# Sequence changes in a minibinder against a TIR domain-containing protein

Target, a TIR domain-containing protein from Pentapetalae: MVRFDSETSSSSSSSPSLFSPSSTSRGKYDVFLSFRGEDTRQNFTDHLYAAFKRRGIITFRDDEKLETGEAIAPELFKAIHESWCSVIVLSDGYCFSSWCLEELSEIIQQKNAKGHNVFPIFYYVDPSDLRKQTGKVQEAFLKHEKNFEDNKEKTQRWRSALTQVANIKGWHLSNR

Starting binder: EESEEEYEELQELLEELEESSDASPEHLSYVFHLIVELIEKGVSDEEIDELLDKYVDLFIEFMRKAREER

The two are predicted to dock like this:
């Protein structure tokens, strides 16, 4: 499973952990791929996922779990934790999915807590709209804040995660 | 001028970035945007796979360097 076990960690699949009781056997991922399946999955994310696989990058893609209607499971949070980085495809519809926003919030929490690497891909969205929650992002949040009016802390956490991901350098469009 | 010209230009950019081994996050973001534009213009699946293979190679090198700095 893991091809890059040059680290001193005992989490490699064939080496026993000296101390860790959390040998969960989930394996380690190089990339956690976060995206909204309805927006991009058909061609783009399939091609991107296949390219990672062709190059030996162990990639978690949660599109099938989402399509089966499963709730965000502890396995999802573990997959993020056990991934070296997250690649996040931020599309127009991403912010309309409470599932995606919970996923984003966990990714950002792990970035802040332990330096989890985050690579946002701004898929035809303006990072300033994500940062300020304006435009279509504001539409999404008006809907979320109505739907979750009894849990304002949740929607505030989602807004904070979006602002933070939009401030990460590097993976944004030059002509938008 | 169409998508074929854009495809060839992007191939050249990817090759230049690979040779320099100096791709930045801004380069990766720009190249990725160009690939997405080509996909939406309907280039072939084979062309998409070729572009993404080169892109992922750049991404892997960026990851490797970042891991060494941790």
């Amino acid at each position: 499973m893991v091809r890059f076990d040059s680290e001193t960690s005992s989490s490699s699949s064939s080496s026993p952990s000296l101390f860790s009781p959390s040998s969960t056997s989930r394996g380690k991922y190089d990339v956690f791929l976060s995206f909204r399946g309805e927006d991009t999955r058909q061609n783009f994310t399939d091609h991107l996922y296949a390219a990672f696989k062709r190059r030996g990058i162990i990639t978690f893609r949660d599109d099938e779990k989402l399509e089966t209607g499963e709730a965000i499971a502890p396995e999802l949070f573990k997959a993020i934790h056990e991934s070296w980085c997250s690649v996040i495809v931020l599309s127009d519809g991403y912010c309309f999915s409470s599932w995606c926003l919970e996923e984003l919030s966990e990714i950002i929490q792990q970035k802040n807590a332990k330096g989890h690497n985050v690579f946002p891909i701004f898929y035809y969205v303006d990072p300033s709209d994500l940062r300020k929650q304006t435009g279509k992002v504001q539409e999404a949040f008006l809907k979320h804040e109505k739907n979750f009016e009894d849990n304002k802390e949740k929607t505030q956490r989602w807004r904070s995660a979006l602002t933070q991901v939009a401030n990460i350098k590097g993976w944004h469009l030059s002509n938008r | 001028e169409e998508s074929e010209e854009e495809y060839e230009e992007l191939q050249e950019l990817l090759e230049e970035l690979e040779e320099s081994s100096d791709a930045s996050p801004e380069h990766l973001s720009y190249v990725f945007h160009l690939i997405v534009e080509l996909i939406e213009k309907g280039v072939s699946d084979e062309e998409i796979d070729e572009l993404l293979d080169k892109y992922v190679d750049l991404f892997i090198e960026f990851m490797r360097k970042a891991r060494e700095e941790r």

All structures, and every judgment of whether a change helped, harmed or preserved binding, came from computation rather than measurement.

## Round 1: V36P

V36P, in the binder's second helix, decreased predicted affinity. Proline lay against target Phe44, Tyr123 and Tyr124, as valine had, and binder Phe32 additionally reached target Leu48. Since the contacts persisted, the cost probably arose in the helix, where proline cannot donate a backbone hydrogen bond.

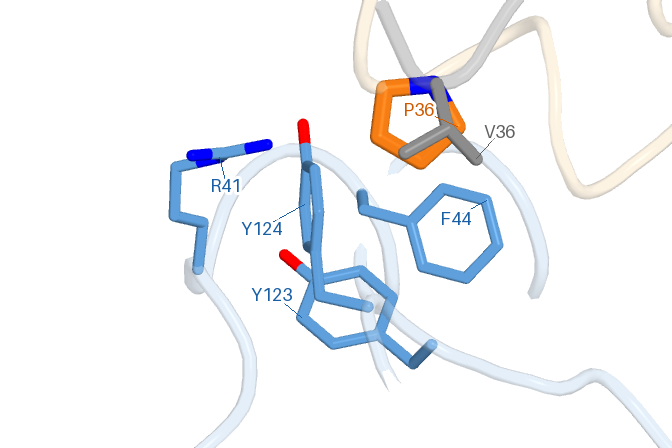
V36P with target Phe44, Tyr123 and Tyr124, showing the old side chain in gray, the new one in orange and target residues in blue. Here and below, any dashes link polar atoms that lie close in one sampled model; the discussion ignores those that don't recur across predictions.

## Round 2: D53Y

With D53Y in the third helix, the modelled interaction became far weaker. Binder Asp53 had formed a salt bridge with target Arg54 and rested against Arg55, whereas the tyrosine variant could not be placed reliably. A bulky neutral ring presumably suited this positive patch less than a compact carboxylate.

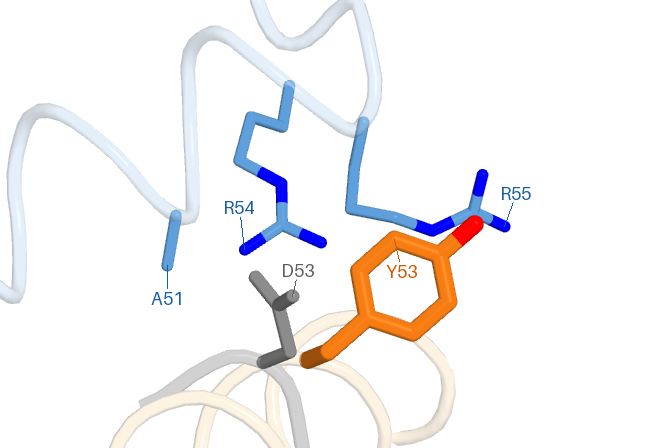
D53Y with target Ala51, Arg54 and Arg55.

## Round 3: M63F

The calculation disfavored M63F in the third helix. Methionine had touched target Trp84; phenylalanine also reached Phe19 and Cys85, and binder Arg67 gained a hydrogen bond to the backbone of target Ser20. These added contacts did not explain the decline, although a rigid ring may have fitted less comfortably than a flexible chain.

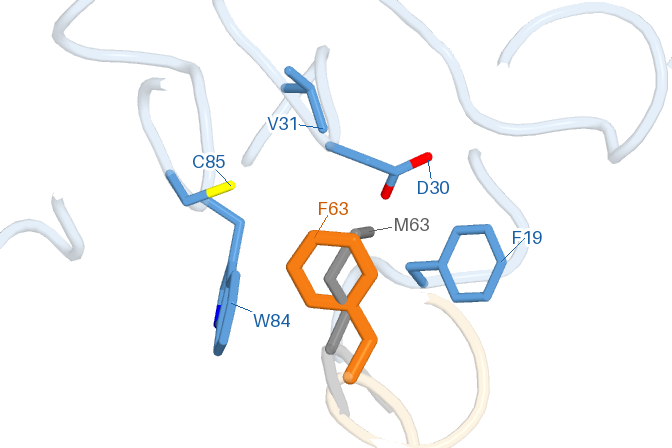
M63F with target Phe19, Trp84 and Cys85, the old binder superimposed on the new pose.

## Round 4: F32Y, Y55R and F59L

Together, F32Y, Y55R and F59L lowered predicted affinity. In the second helix, binder Tyr32 kept target Phe44 but lost Ile121. In the third, binder Arg55 found no stable partner to replace tyrosine's contact with target Trp171, while binder Leu59 retained target Phe52 and Trp171 but lost Val87 and Phe119. New hydrogen bonds from binder His33 apparently failed to offset the reduced nonpolar packing, though no change could be blamed individually.

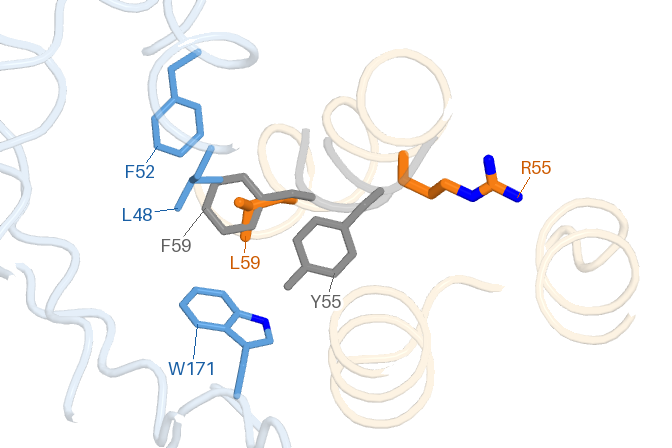
F59L and Y55R with target Leu48, Phe52 and Trp171, the old binder superimposed on the new pose.

## Round 5: I39Y, I60K and A66D

The combination of I39Y, I60K and A66D increased predicted affinity and became the parent sequence. At binder position 39, in the second helix, isoleucine had touched target Phe44, and the larger tyrosine spanned Asn43, Phe44 and His47. In the third helix, binder Lys60 preserved packing against target Arg55 and Ile57 and added a hydrogen bond to the Arg55 backbone. Binder Asp66 likewise added a hydrogen bond to target Trp84, which alanine had merely touched.

Each change thus extended an existing contact, a plausible source of the gain. The pose also shifted, however, and the contributions were not separated.

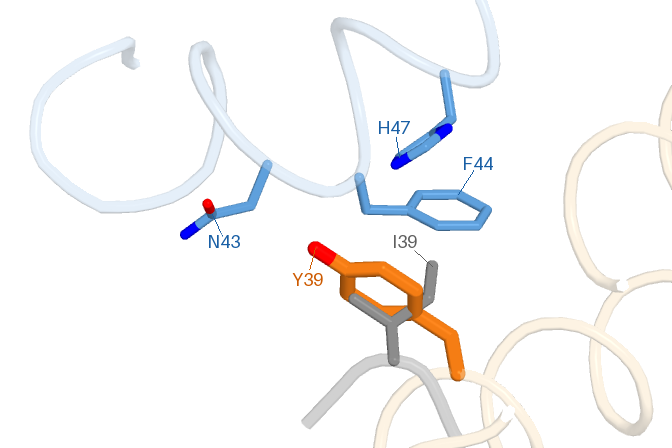
I39Y with target Asn43, Phe44 and His47.

## Round 6: D49N

D49N, in the third helix, left predicted affinity essentially unchanged and was not retained. Asparagine preserved the hydrogen bond to target His47 and the packing against Arg54, but gave up the Arg54 salt bridge. Charge therefore seemed dispensable here, perhaps because binder Asp53 paired with the same arginine.

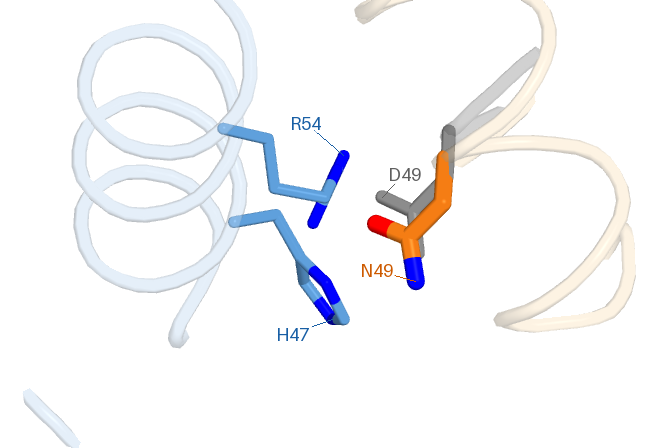
D49N with target His47 and Arg54.

## Round 7: I48Q

The modelled interaction weakened with I48Q in the third helix. Isoleucine had only grazed target His47, and glutamine met it more fully, while binder Lys60 lost its packing against target Arg55. The local contact offered no explanation; a polar amide may have disturbed packing between the binder's own helices.

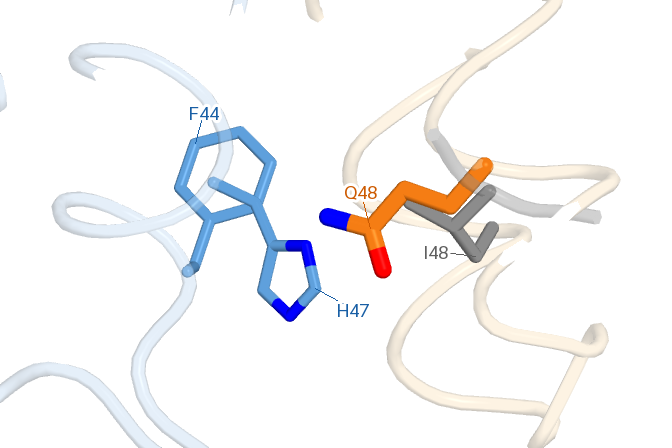
I48Q with target Phe44 and His47.

## Round 8: L28I

The calculation was indifferent to L28I in the second helix, so the parent sequence stood. Leucine had lacked a consistent partner in the parent's model, and isoleucine reached target Phe119. Elsewhere, binder Phe59 gained contact with target Trp84 as binder Arg67 lost it. The two similarly sized nonpolar residues appeared interchangeable.

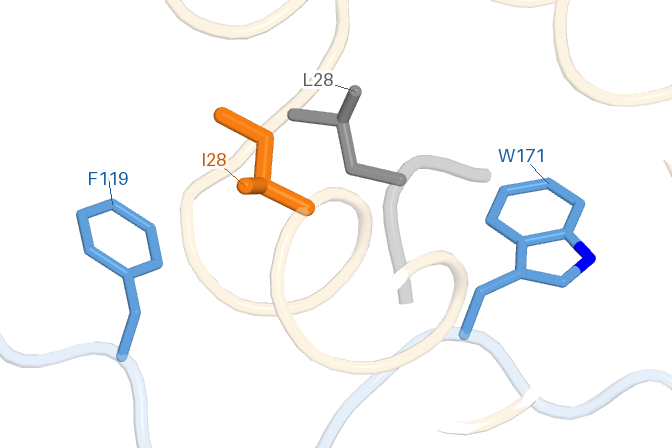
L28I with target Phe119 and Trp171.

## Round 9: S29I

Predicted affinity rose with S29I, which was carried into the parent sequence. Serine, in the second helix, had rested against target Trp171; isoleucine instead contacted Phe119, Pro120 and Gly170. Binder His33 also gained target Ile121, and binder Phe59 exchanged target Ile57 for Trp84. A branched hydrocarbon probably covered this largely nonpolar surface better than a small hydroxyl-bearing side chain.

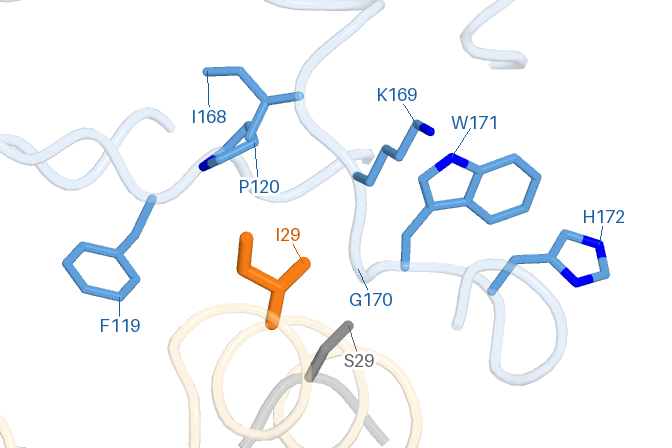
S29I with target Phe119, Pro120, Gly170 and Trp171.

## Round 10: L52N, F59L and D66N

L52N, F59L and D66N, all in the third helix, were strongly disfavored by the calculation as a set. Binder Leu52 had nestled against target Phe44, His47 and Leu48, which asparagine only brushed. Binder Phe59 had engaged target Val31, Phe52, Trp84, Cys85 and Phe119, but leucine kept just a faint contact with Phe52. Binder Asn66 stayed beside target Trp84 without the hydrogen bond. Lost hydrophobic packing was a likely cause, though the individual effects were unresolved.

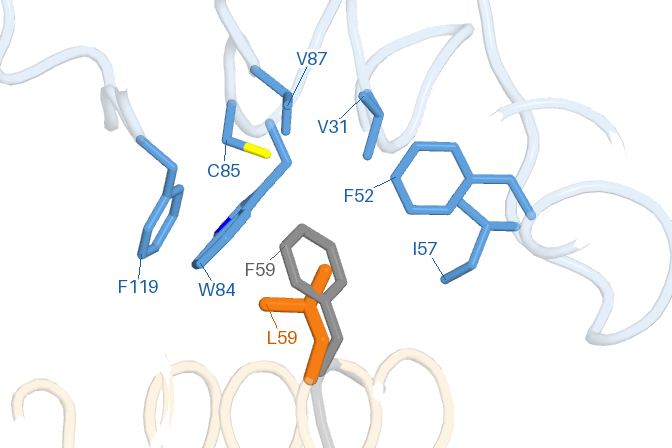
F59L with target Val31, Phe52, Trp84, Cys85 and Phe119.

## Round 11: E40F, D49E and L52M

Introducing E40F, D49E and L52M made the modelled interaction weaker. Binder Phe40, in the second helix, added target Tyr123 to glutamate's contact with Tyr124, and binder Met52 kept leucine's partners. Binder Glu49 still touched target His47 but lost that hydrogen bond and all contact with Arg54. Since D49N had been tolerated, the longer side chain's geometry was a likelier problem than the missing salt bridge, although either accompanying change could have contributed.

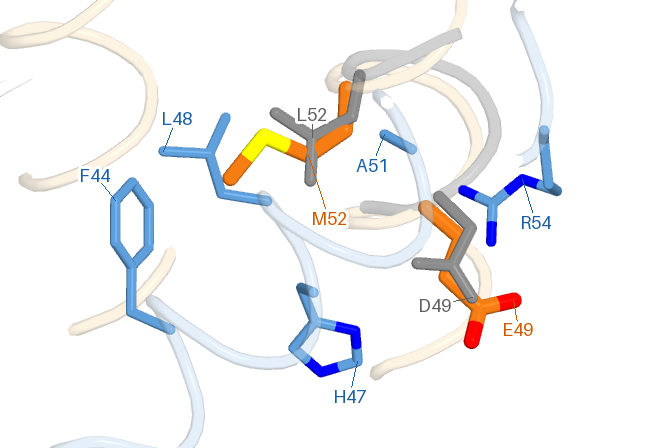
L52M and D49E with target Phe44, His47, Leu48 and Arg54.

## Round 12: L34K

A decrease in predicted affinity followed L34K in the second helix. Neither residue made lasting contact with the target, yet binder Asp45 lost its hydrogen bond to target His47, and binder Ile48 lost its packing there. The effect was presumably indirect, perhaps through altered packing within the binder.

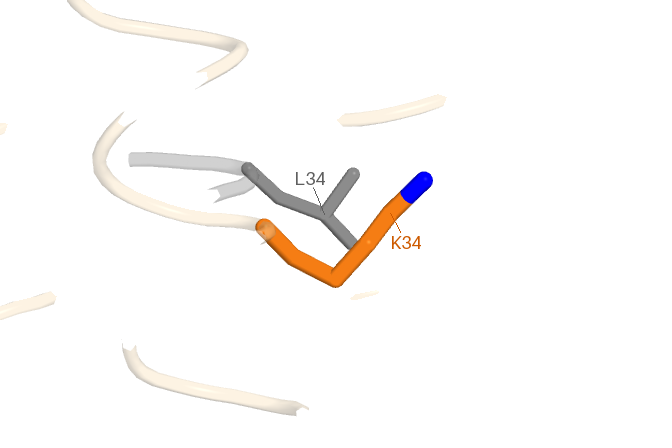
L34K, with no target residue near enough to be drawn.

## Round 13: E40M

Predicted affinity held roughly steady with E40M, which was not adopted. Methionine lay against target Tyr124 just as glutamate had, while binder Ile35 lost contact with target Phe44. The Tyr124 contact seemed to need no charge, and either flexible chain could supply it.

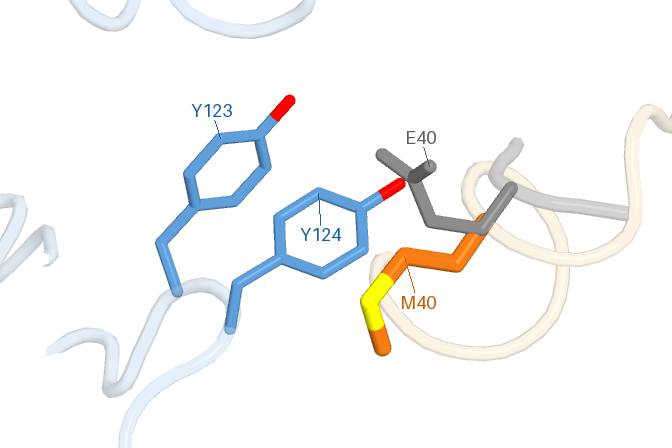
E40M with target Tyr123 and Tyr124.

## Round 14: Y30E

Y30E, in the second helix, was disfavored by the calculation. Tyrosine had packed against target Leu173 and shared a main-chain hydrogen bond with Gly170; glutamate maintained neither. Binder Ile29 also lost target Pro120, and binder His33 lost its Ile121 contact and its hydrogen bond to the target's Phe122 backbone. The ring may have steadied this whole stretch against the target.

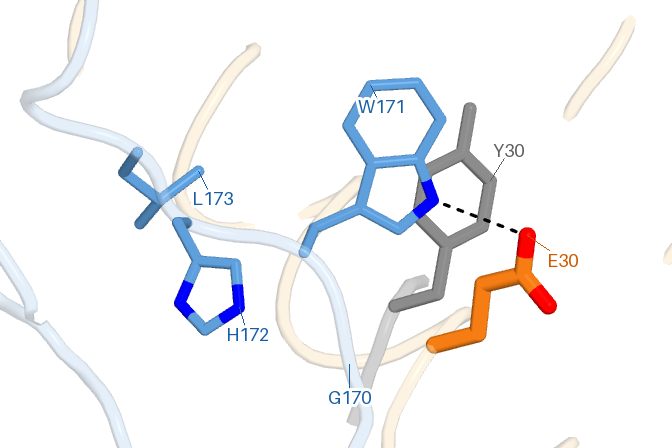
Y30E with target Gly170, Trp171, His172 and Leu173.

## Round 15: H33I

Predicted affinity fell sharply with H33I in the second helix. Histidine had contacted target Ile121, Phe122 and Trp171 and hydrogen-bonded to the Phe122 backbone. Isoleucine retained only the Ile121 and Trp171 packing. The pose moved, and binder Asp49 and Asp53 lost packing against target Arg54 and Arg55, respectively. A flat ring capable of hydrogen bonding apparently helped to orient the binder.

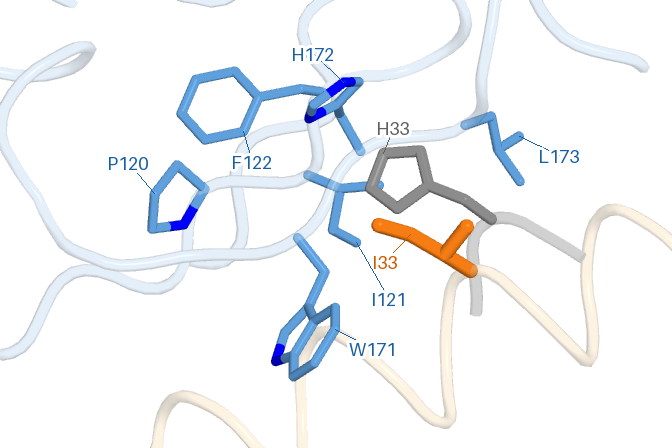
H33I with target Ile121, Phe122 and Trp171.

## Round 16: F62Y

F62Y, in the third helix, made no appreciable difference to the modelled interaction, and the parent sequence was kept. Both rings lay against target Trp84 and Phe119. The added hydroxyl found no hydrogen-bonding partner on the target, suggesting that the ring supplied the useful contact.

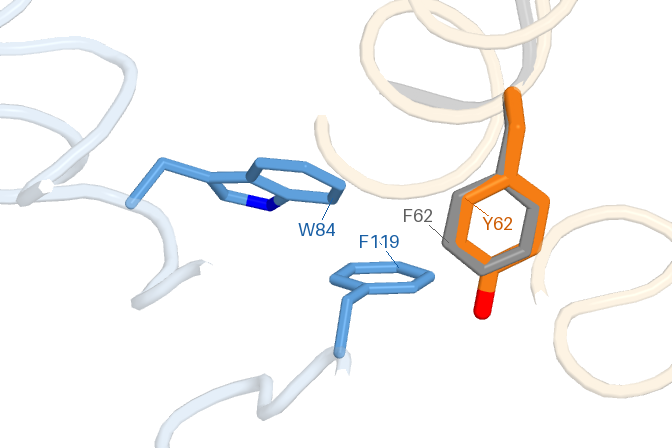
F62Y with target Trp84 and Phe119.

## Round 17: E26N, H33K and L52G

Combining E26N, H33K and L52G greatly weakened the modelled interaction. In the second helix, binder Asn26 kept target Gly170, lost Lys169 and gained a main-chain hydrogen bond with Trp171. Binder Lys33 abandoned histidine's contacts and scarcely reached target Leu173. Binder Gly52, lacking a side chain, lost target Phe44, His47 and Leu48 and only skimmed Ala51. The losses at positions 33 and 52 plausibly dominated, consistent with earlier rounds, but were not isolated.

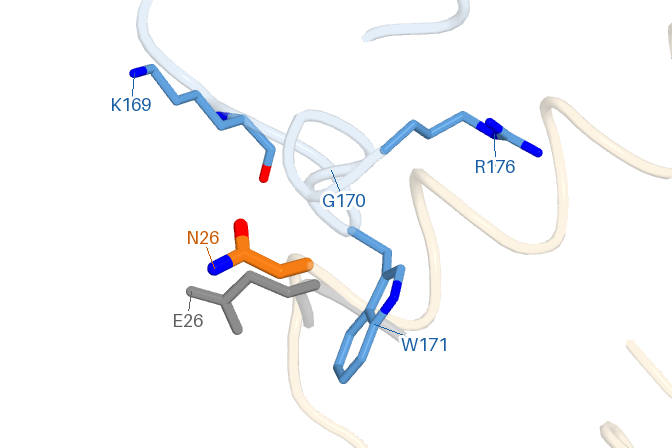
E26N with target Lys169, Gly170 and Trp171.

## Final design and interface preferences

The best design was the parent sequence established in round 9, carrying S29I, I39Y, I60K and A66D. Its predicted affinity was far greater than that of the starting binder, and its interface was modelled with confidence.

Final binder: EESEEEYEELQELLEELEESSDASPEHLIYVFHLIVELYEKGVSDEEIDELLDKYVDLFKEFMRKDREER

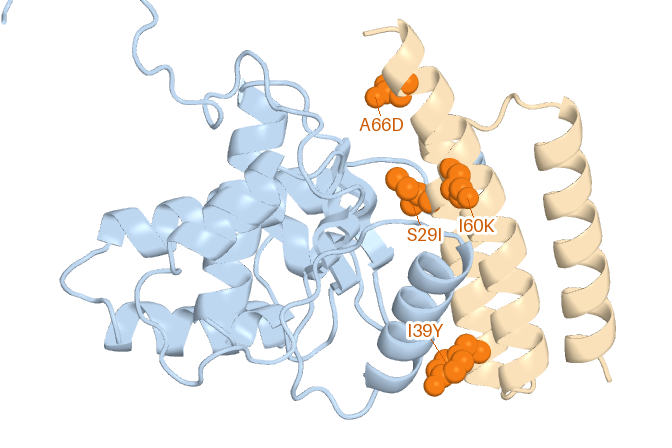
The final complex, with the target in pale blue, the binder in pale orange and side chains differing from the start as orange spheres.

The predictions favored broad nonpolar packing from the second and third helices, supported by well-placed polar groups. The clearest single-change evidence supported binder Ile29 against target Phe119 and Pro120, a ring at binder position 30 beside target Leu173, binder His33 bonding to the target's Phe122 backbone, and binder Asp53 facing target Arg54 and Arg55.

Grouped changes suggested keeping large hydrophobic side chains at binder positions 32 and 52, against target Phe44 and Leu48, and at position 59, against target Phe52, Trp84 and Phe119. Binder Tyr39, Lys60 and Asp66 were favored as a set, providing wider coverage around target Phe44 and hydrogen bonds to the target's Arg55 backbone and Trp84. Binder positions 28, 40, 49 and 62 tolerated isoleucine, methionine, asparagine and tyrosine, respectively.

The calculations argued against proline at binder position 36, bulky rings at 53 and 63, and the polar replacements tried at 34 and 48, even though these two positions had little or no target contact. Additional contacts alone did not reliably increase predicted affinity.